Point mutations in a nanobody modelled against MraZ

A lone tyrosine was the only aromatic residue at the site examined on MraZ, a transcriptional regulator from the Terrabacteria group. It lay on a largely helical surface, among aliphatic side chains, small polar residues and several arginines. All structures and binding outcomes described here came from computer prediction, and none was measured experimentally.

Target sequence: MFLGEYQHVLDAKGRLSLPVKYRAEMTGKLVVAKGLGECLYVYSAEEYRAFIRRLMEQDDFDPRFRQVRRFFTSGAIETELDSAGRISLPANLREHAHLEKEVAVIGNGNRIELWDAARWAAYNGETAERIEDVARELAELGIL

Starting nanobody: EVQLVESGGGLVQAGGSLRLSCVASGINVSNAFLAWYRQPPGNERDWVATIFLVYEDYADSVKGRFTVSRDNAKNTLYLQMNSLEPEDTATYYCWDYGNDIWGQGTLVTVSS

Folding the sequences together gives this model.
């Protein structure tokens, strides 16, 4: 379970330290993939297997599911933390998420999300303005 | 151009083992989404196993008996088939999901 928000700096070699709190659940192999929006998803091996299994259970003959599968699988890489607790992010993934220097490292339950820090701040500002309206709507529908 | 070439099929007695190979060119098996399928005589092509990064999965009929693996240095996908049964008789194909490319197939015959 990954919770919280941190801000870390991408180094000149494209490496990013993970928060110490997250490293205990990121032992062994991990996977970095494109995320929805302009971010990256980071999974432990166990969580990525579960994610891909759910994704593969969808009807492969529906073009929409096939496009979604290709989005999440293309460009994905298998990696490990180095001895300093850093992940190496290849250029194509950094380009997808517009990662240059300041990175927001977001716990999202079963995964970590990596966002450009300025883009994350803007996203949160827009969401904060709307969240009370969305929550009220969901409460009126009996979902909250 | 992506090409996949299967080999290693043949005749084997029930209870025996075979290892199939699929040599790839035009892709890297290390990060390709690859699968094994088989087509029994007179039947449709059935899924056998998938490998992609840390992910592997198997058809129920082969779980515990078949193992998919790869050798990145040889750019080769493998299917290790143990405890073979006559029902495993089929032409076996490798498939690259990303490019929708199939190999030519390799025939496995399991005699009782």
């Amino acid at each position: 379970m990954f919770l919280g928000e941190y801000q870390h700096v991408l180094d000149a070699k494209g490496r990013l330290s993970l928060p110490v709190k997250y490293r205990a659940e990121m032992t062994g192999k991990l996977v970095v993939a494109k995320g929805l929006g302009e971010c990256l998803y980071v999974y432990s091996a166990e969580e990525y297997r579960a994610f891909i299994r759910r994704l593969m259970e969808q009807d492969d003959f529906d073009p929409r599911f096939r496009q979604v599968r290709r989005f999440f699988t293309s460009g994905a890489i298998e990696t490990e933390l180095d001895s300093a607790g850093r992940i190496s992010l290849p250029a194509n993934l950094r380009e997808h998420a517009h990662l240059e220097k300041e990175v927001a490292v977001i716990g999202n339950g079963n995964r970590i999300e990596l966002w450009d820090a300025a883009r994350w701040a803007a996203y949160n500002g827009e969401t904060a303005e709307r969240i009370e309206d969305v929550a009220r709507e969901l409460a009126e529908l009996g979902i909250l | 151009e992506v090409q996949l070439v299967e080999s290693g099929g043949g005749l084997v007695q029930a209870g025996g083992s075979l290892r199939l190979s699929c040599v790839a060119s035009g892709i890297n098996v290390s990060n390709a989404f690859l699968a094994w399928y088989r087509q029994p005589p007179g039947n449709e092509r059935d899924w056998v196993a998938t490998i992609f990064l840390v992910y592997e999965d198997y058809a129920d009929s082969v779980k515990g008996r078949f193992t998919v693996s790869r050798d990145n240095a040889k750019n080769t996908l493998y299917l290790q088939m143990n405890s073979l049964e006559p029902e495993d008789t089929a032409t076996y194909y490798c498939w690259d999901y990303g490019n929708d490319i199939w190999g030519q197939g390799t025939l496995v015959t399991v005699s009782s």

Residues were numbered sequentially along each chain, not by an antibody scheme. Each variant carried one mutation in a binding loop (CDR) of the nanobody and was compared with the current lead, the best design up to that point. The starting nanobody, which the model could not place reliably on MraZ, was the initial lead.

The first variant was Val54Trp, in CDR2, where the valine had no assignable contacts. The mutation was predicted to impair binding. The tryptophan variant also lacked a dependable position on the target, so no contact could explain the decline.

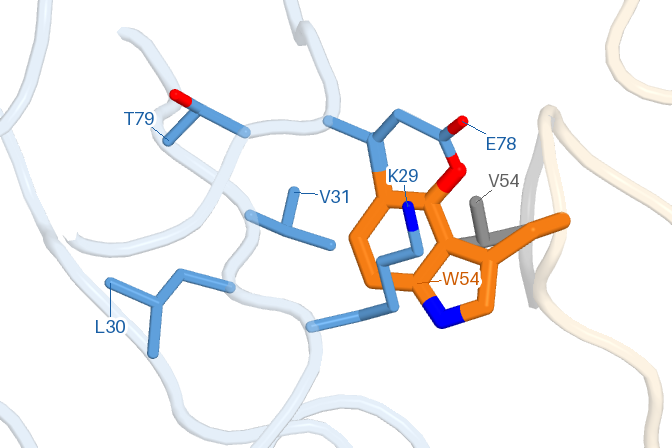
Val54Trp near target Lys29, Val31 and Glu78, with the old binder overlaid on the new pose; in close-ups the old side chain is gray, the new one orange and target residues blue. In every panel, a dashed line is a polar contact in that particular model; only those that persist from model to model count as bonds in the text.

Tyr55Met exchanged the adjacent aromatic residue, likewise without known partners, for a flexible sulfur-containing chain. The modelled interaction got weaker. The placement remained uncertain and offered no structural reason.

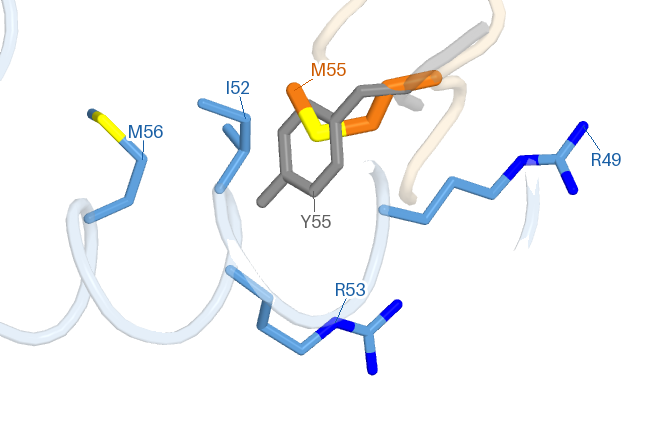
Tyr55Met with target Arg49, Ile52, Arg53 and Met56.

Leu53Phe put a ring in place of another CDR2 side chain whose contacts were undefined. By the model, this variant was less likely to bind. It too failed to settle on the target, and the starting sequence stayed in the lead.

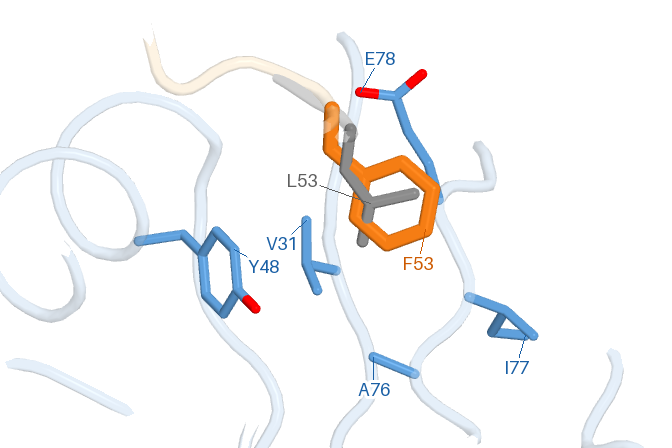
Leu53Phe with target Val31, Tyr48, Ala76, Ile77 and Glu78.

Phe52His introduced a smaller, polar ring into CDR2, where the phenylalanine had no established partners. This was predicted to improve binding, and the variant became the current lead. The nanobody now had a well-defined pose, in which His52 hydrogen-bonded to target Tyr48 and lay against Tyr48, Ile52 and Thr73. A side chain more compact than phenylalanine may have fitted better among these residues, allowing the rest of the loop to seat.

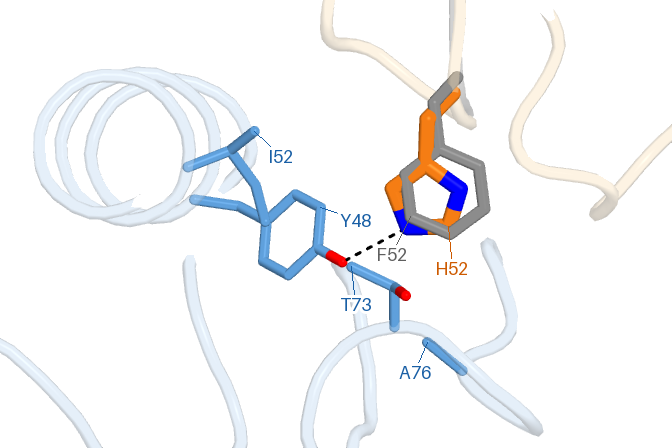
Phe52His with target Tyr48, Ile52, Thr73 and Ala76.

In this new background, Asp57Tyr replaced a CDR2 aspartate that only grazed target Arg53. The modelled interaction became much weaker, and the defined pose was lost. So light a contact did not readily account for this. The negative charge may have suited the arginine-rich surface, or the tyrosine may have been too bulky.

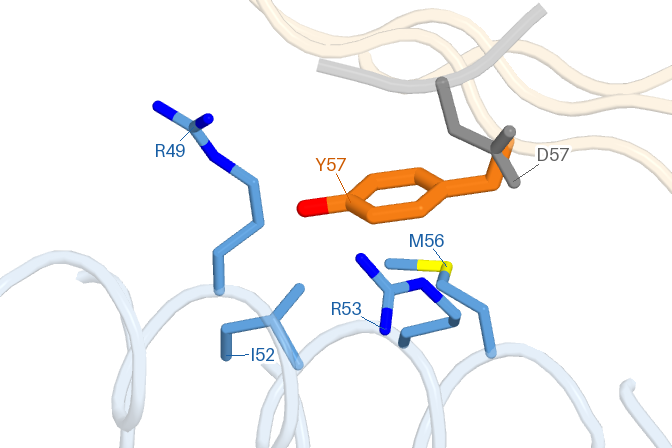
Asp57Tyr with target Arg49, Ile52, Arg53 and Met56.

Leu53Trp enlarged a residue that nestled against target Val31, Tyr48, Ala76, Ile77 and Glu78. It was predicted to be very harmful, and the nanobody could no longer be placed with confidence. The leucine had occupied a mostly hydrophobic patch between strands and a helix, which probably had no room for an indole. The earlier result with phenylalanine pointed the same way.

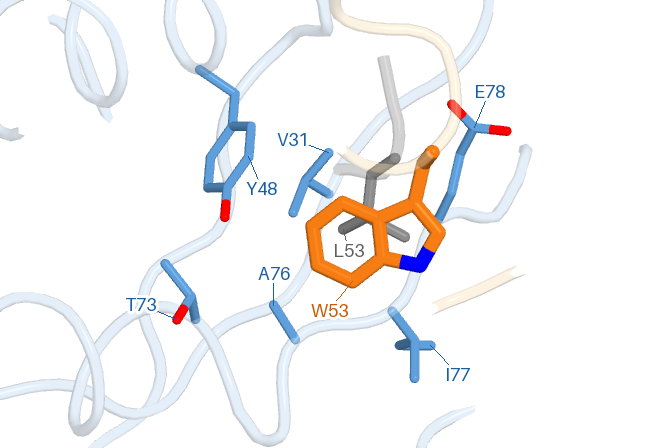
Leu53Trp with target Val31, Tyr48, Ala76, Ile77 and Glu78.

Val54Trp was then tested on the lead carrying His52. Here the valine touched target Lys29, Ala45, Tyr48, Arg49 and Glu78, and its backbone formed a hydrogen bond to Arg49. The variant was far less likely to bind, according to the model, and had no reliable pose. A large ring in such close surroundings would plausibly push the loop away, sacrificing the backbone bond along with the packing.

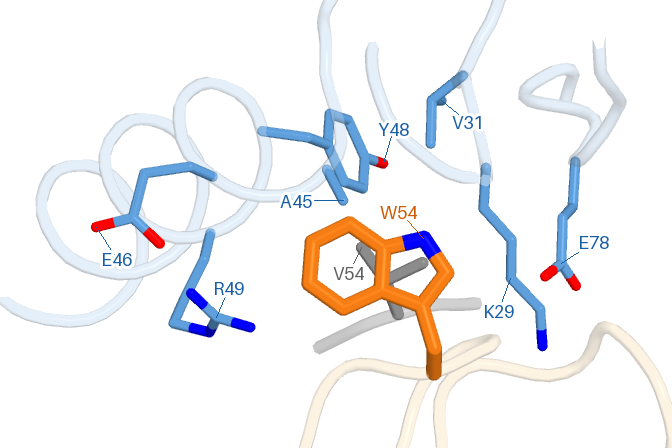
Val54Trp with target Lys29, Ala45, Tyr48, Arg49 and Glu78.

Tyr55Thr shortened a side chain that rested along target Arg49, Ile52 and Arg53. The mutation was predicted to impair binding severely, and no stable placement remained. A tyrosine ring can cover an isoleucine and the aliphatic stems of neighbouring arginines, and threonine was probably too short to span that face of the helix.

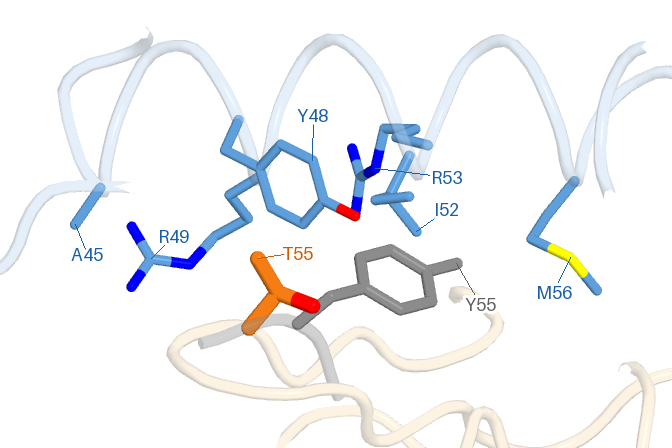
Tyr55Thr with target Arg49, Ile52, Arg53 and Met56.

Gly98His added a side chain in CDR3, where the glycine made only glancing contact with target Arg70. The modelled interaction got stronger, and this variant took over as the current lead. His98 formed a hydrogen bond to target Thr73 and leaned on Thr73 and Ser74. The imidazole appeared to suit these small hydroxyl-bearing residues, supplying both surface contact and a polar partner where glycine had offered neither.

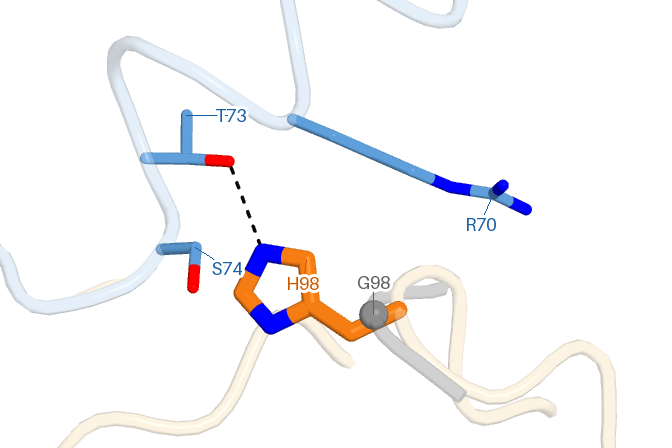
Gly98His with target Arg70, Thr73 and Ser74.

His52Leu put an aliphatic residue in place of the histidine that hydrogen-bonded to target Tyr48 and touched Tyr48, Ile52 and Thr73. The change was predicted to be harmless, though without clear benefit, and the lead kept His52. Leucine retained the same neighbours without the hydrogen bond, while nanobody Asn31 gained one to the backbone of target Ala76. That new bond may have compensated. Alternatively, the advantage of histidine over phenylalanine may have been mainly one of fit, which leucine shared.

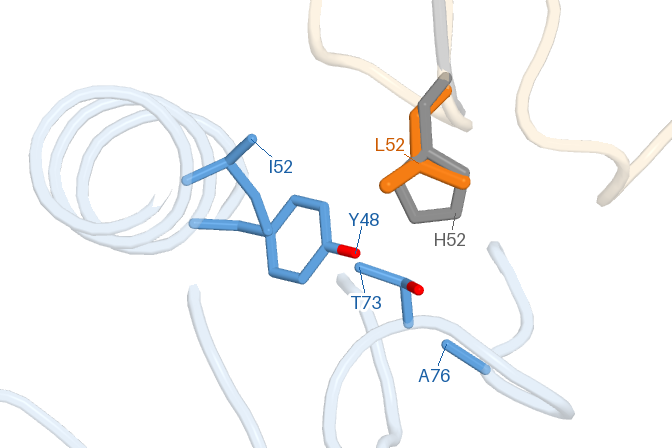
His52Leu with target Tyr48, Ile52, Thr73 and Ala76.

Phe33Pro altered a CDR1 residue whose ring lay against target Met56 and Thr73. It was predicted to impair binding. Proline reached Thr73 but not Met56. Elsewhere, nanobody Tyr37 gained a hydrogen bond to target Asp60, nanobody Trp95 touched that same aspartate, and nanobody Tyr97 met target Met56. These additions evidently did not make up for losing the ring, and proline may also have constrained the backbone unfavorably.

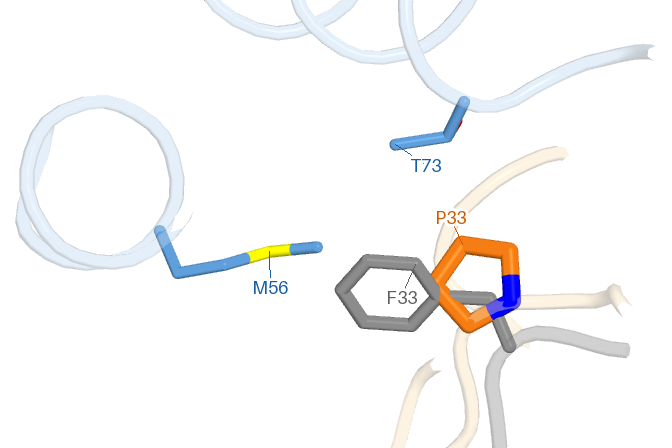
Phe33Pro with target Met56 and Thr73.

Leu53Gly removed the side chain that sat among target Val31, Tyr48, Ala76, Ile77 and Glu78. The modelled interaction weakened sharply, and the position of the nanobody became uncertain. Glycine would leave the hydrophobic patch uncovered and make the loop more flexible. Together with the phenylalanine and tryptophan results, this suggested a space that needed filling by something close to leucine in size.

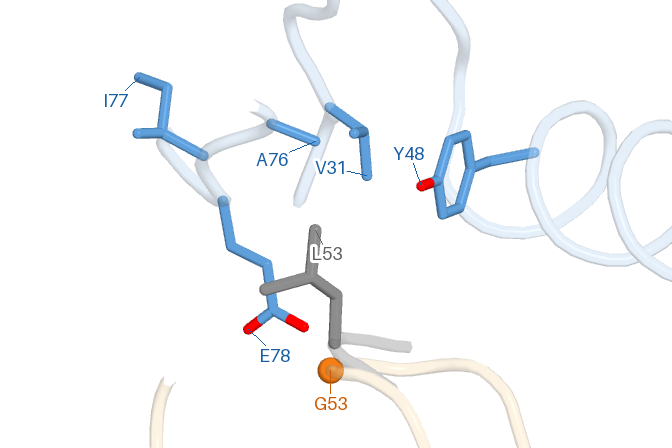
Leu53Gly with target Val31, Tyr48, Ala76, Ile77 and Glu78.

Phe33Ile substituted a branched hydrophobic residue for the ring contacting target Met56 and Thr73. The model rated this variant less likely to bind. Isoleucine kept both partners, and nanobody His98 additionally pressed against target Arg70, so no lost contact explained the outcome. A flat phenyl ring may simply have matched the methionine more closely.

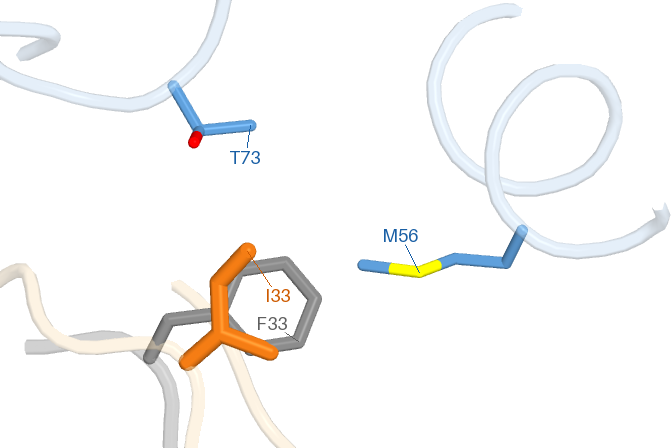
Phe33Ile with target Met56 and Thr73.

Phe33Tyr added only a hydroxyl group to the same ring, again beside target Met56 and Thr73. This mutation was predicted to be harmful. Tyrosine touched the same residues and gained no hydrogen bond, leaving the cause unclear. One possibility was that the hydroxyl was crowded or buried without a partner, in which case an aromatic ring alone was not sufficient.

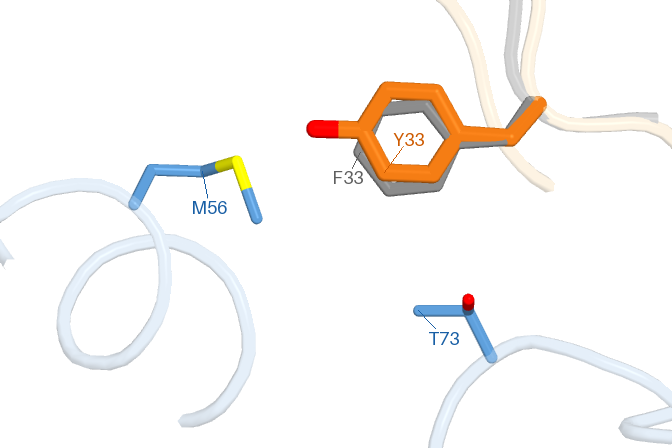
Phe33Tyr with target Met56 and Thr73.

Tyr55Asp placed a negative charge where the tyrosine, in the current lead, lay on target Ile52 and Arg53. Predicted binding was greatly impaired, and the model lost its defined pose. Although the nearby arginines might have offered a salt bridge, aspartate could not cover the isoleucine as a ring did. With methionine and threonine also unfavorable, this position seemed to depend on a broad aromatic surface.

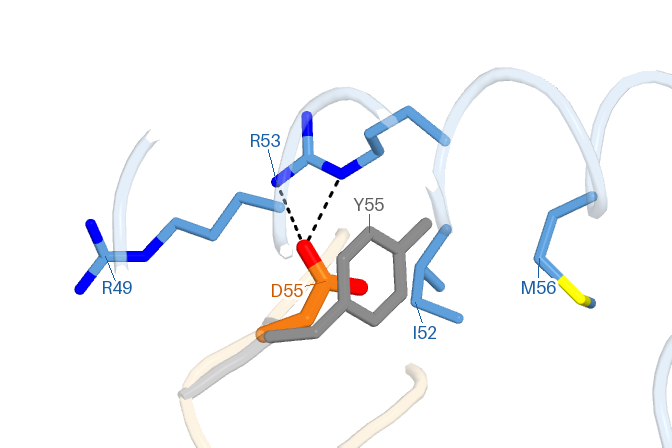
Tyr55Asp with target Arg49, Ile52, Arg53 and Met56.

Tyr97Leu changed a CDR3 residue that rested on target Arg69 and Arg70 and hydrogen-bonded to Arg70 through its backbone. The modelled interaction was essentially unchanged, and Tyr97 was retained. Leucine merely brushed Arg69, but nanobody Phe33 gained contact with target Ile52 and nanobody His98 with target Arg70. The neighbouring residues may thus have made up for what the tyrosine had provided.

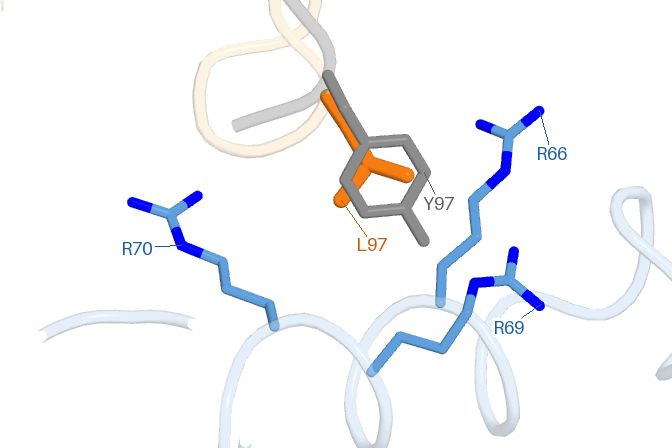
Tyr97Leu with target Arg66, Arg69 and Arg70.

Ser30Arg introduced a long, positively charged side chain in CDR1, at a serine with no persistent target contact. It was predicted to be helpful, and the variant became the current lead. The arginine made no lasting contact either. However, nanobody Phe33 now also reached target Ile52 and Arg69, and nanobody Tyr97 reached target Met56. The benefit may have been indirect, through a shift in how the loops sat, but the contacts did not reveal how the arginine would cause one.

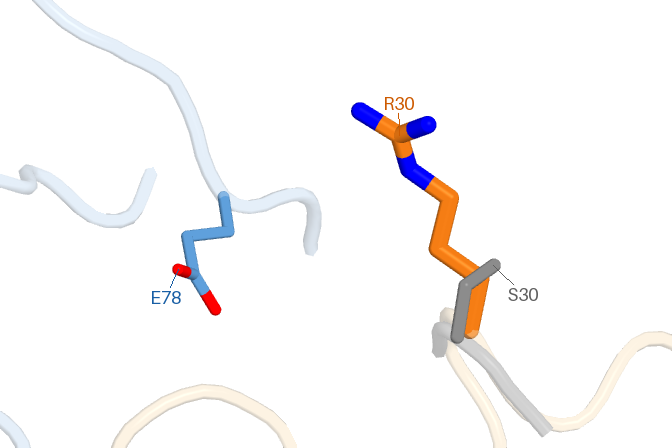
Ser30Arg with target Glu78.

Phe33Thr put a small polar residue in place of the ring, which by then touched target Ile52, Met56, Arg69 and Thr73. By the model, the variant was much less likely to bind. Threonine only skimmed Met56 and Thr73, and nanobody Tyr97 traded contact with target Met56 for contact with Arg70. Target Arg70 also lost its hydrogen bond to the backbone of nanobody His98 and its salt bridge with nanobody Asp100. The phenyl ring therefore appeared both to cover its own patch and to help hold CDR3 in position.

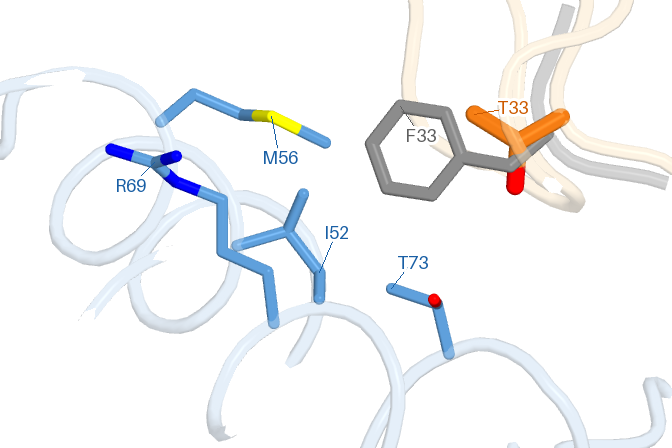
Phe33Thr with target Ile52, Met56, Arg69 and Thr73.

The best design overall was Ser30Arg/Phe52His/Gly98His. It was predicted to bind far better than the starting nanobody, and its interface was modelled with confidence.

Final nanobody: EVQLVESGGGLVQAGGSLRLSCVASGINVRNAFLAWYRQPPGNERDWVATIHLVYEDYADSVKGRFTVSRDNAKNTLYLQMNSLEPEDTATYYCWDYHNDIWGQGTLVTVSS

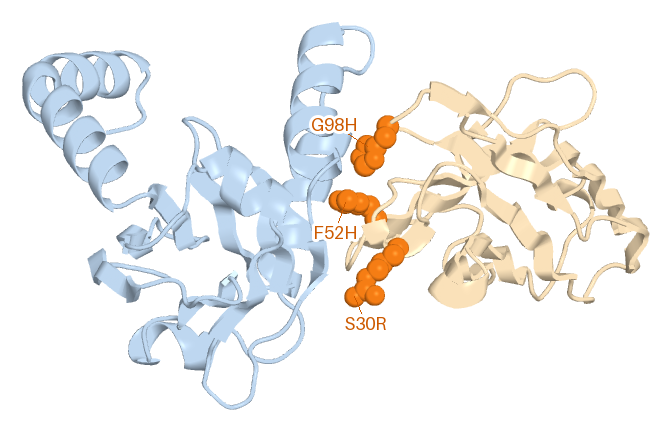
The whole final complex, with the target in pale blue, the nanobody in pale orange and the side chains that differ from the start as orange spheres.

Taken together, the predictions favored a closely fitted CDR2 around target Tyr48 and its helix. Nanobody position 52 did best with a medium-sized residue, histidine or leucine, against target Tyr48, Ile52 and Thr73, and a side-chain hydrogen bond there was not indispensable. Position 53 called for leucine on the patch formed by target Val31, Tyr48, Ala76 and Ile77. Position 54 favored the compact valine, with its backbone bonded to target Arg49, and position 55 favored a tyrosine lying across target Arg49, Ile52, Arg53 and Met56.

At the helix bearing target Arg69 to Ser74, the model preferred an unsubstituted phenyl ring at nanobody position 33, bridging Arg69 and Thr73 to Ile52 and Met56. It also favored histidine over glycine at position 98, paired with target Thr73 and Ser74. Target Arg70 was held by the backbones of nanobody Tyr97 and His98 and by a salt bridge from Asp100, which was never varied. Position 97 accepted leucine as well as tyrosine, and arginine was preferred to serine at position 30 despite making no steady contact.

The predictions argued against larger aromatic residues at nanobody positions 53 and 54, glycine at 53, methionine or short polar side chains at 55, tyrosine in place of Asp57, and every replacement tried for Phe33.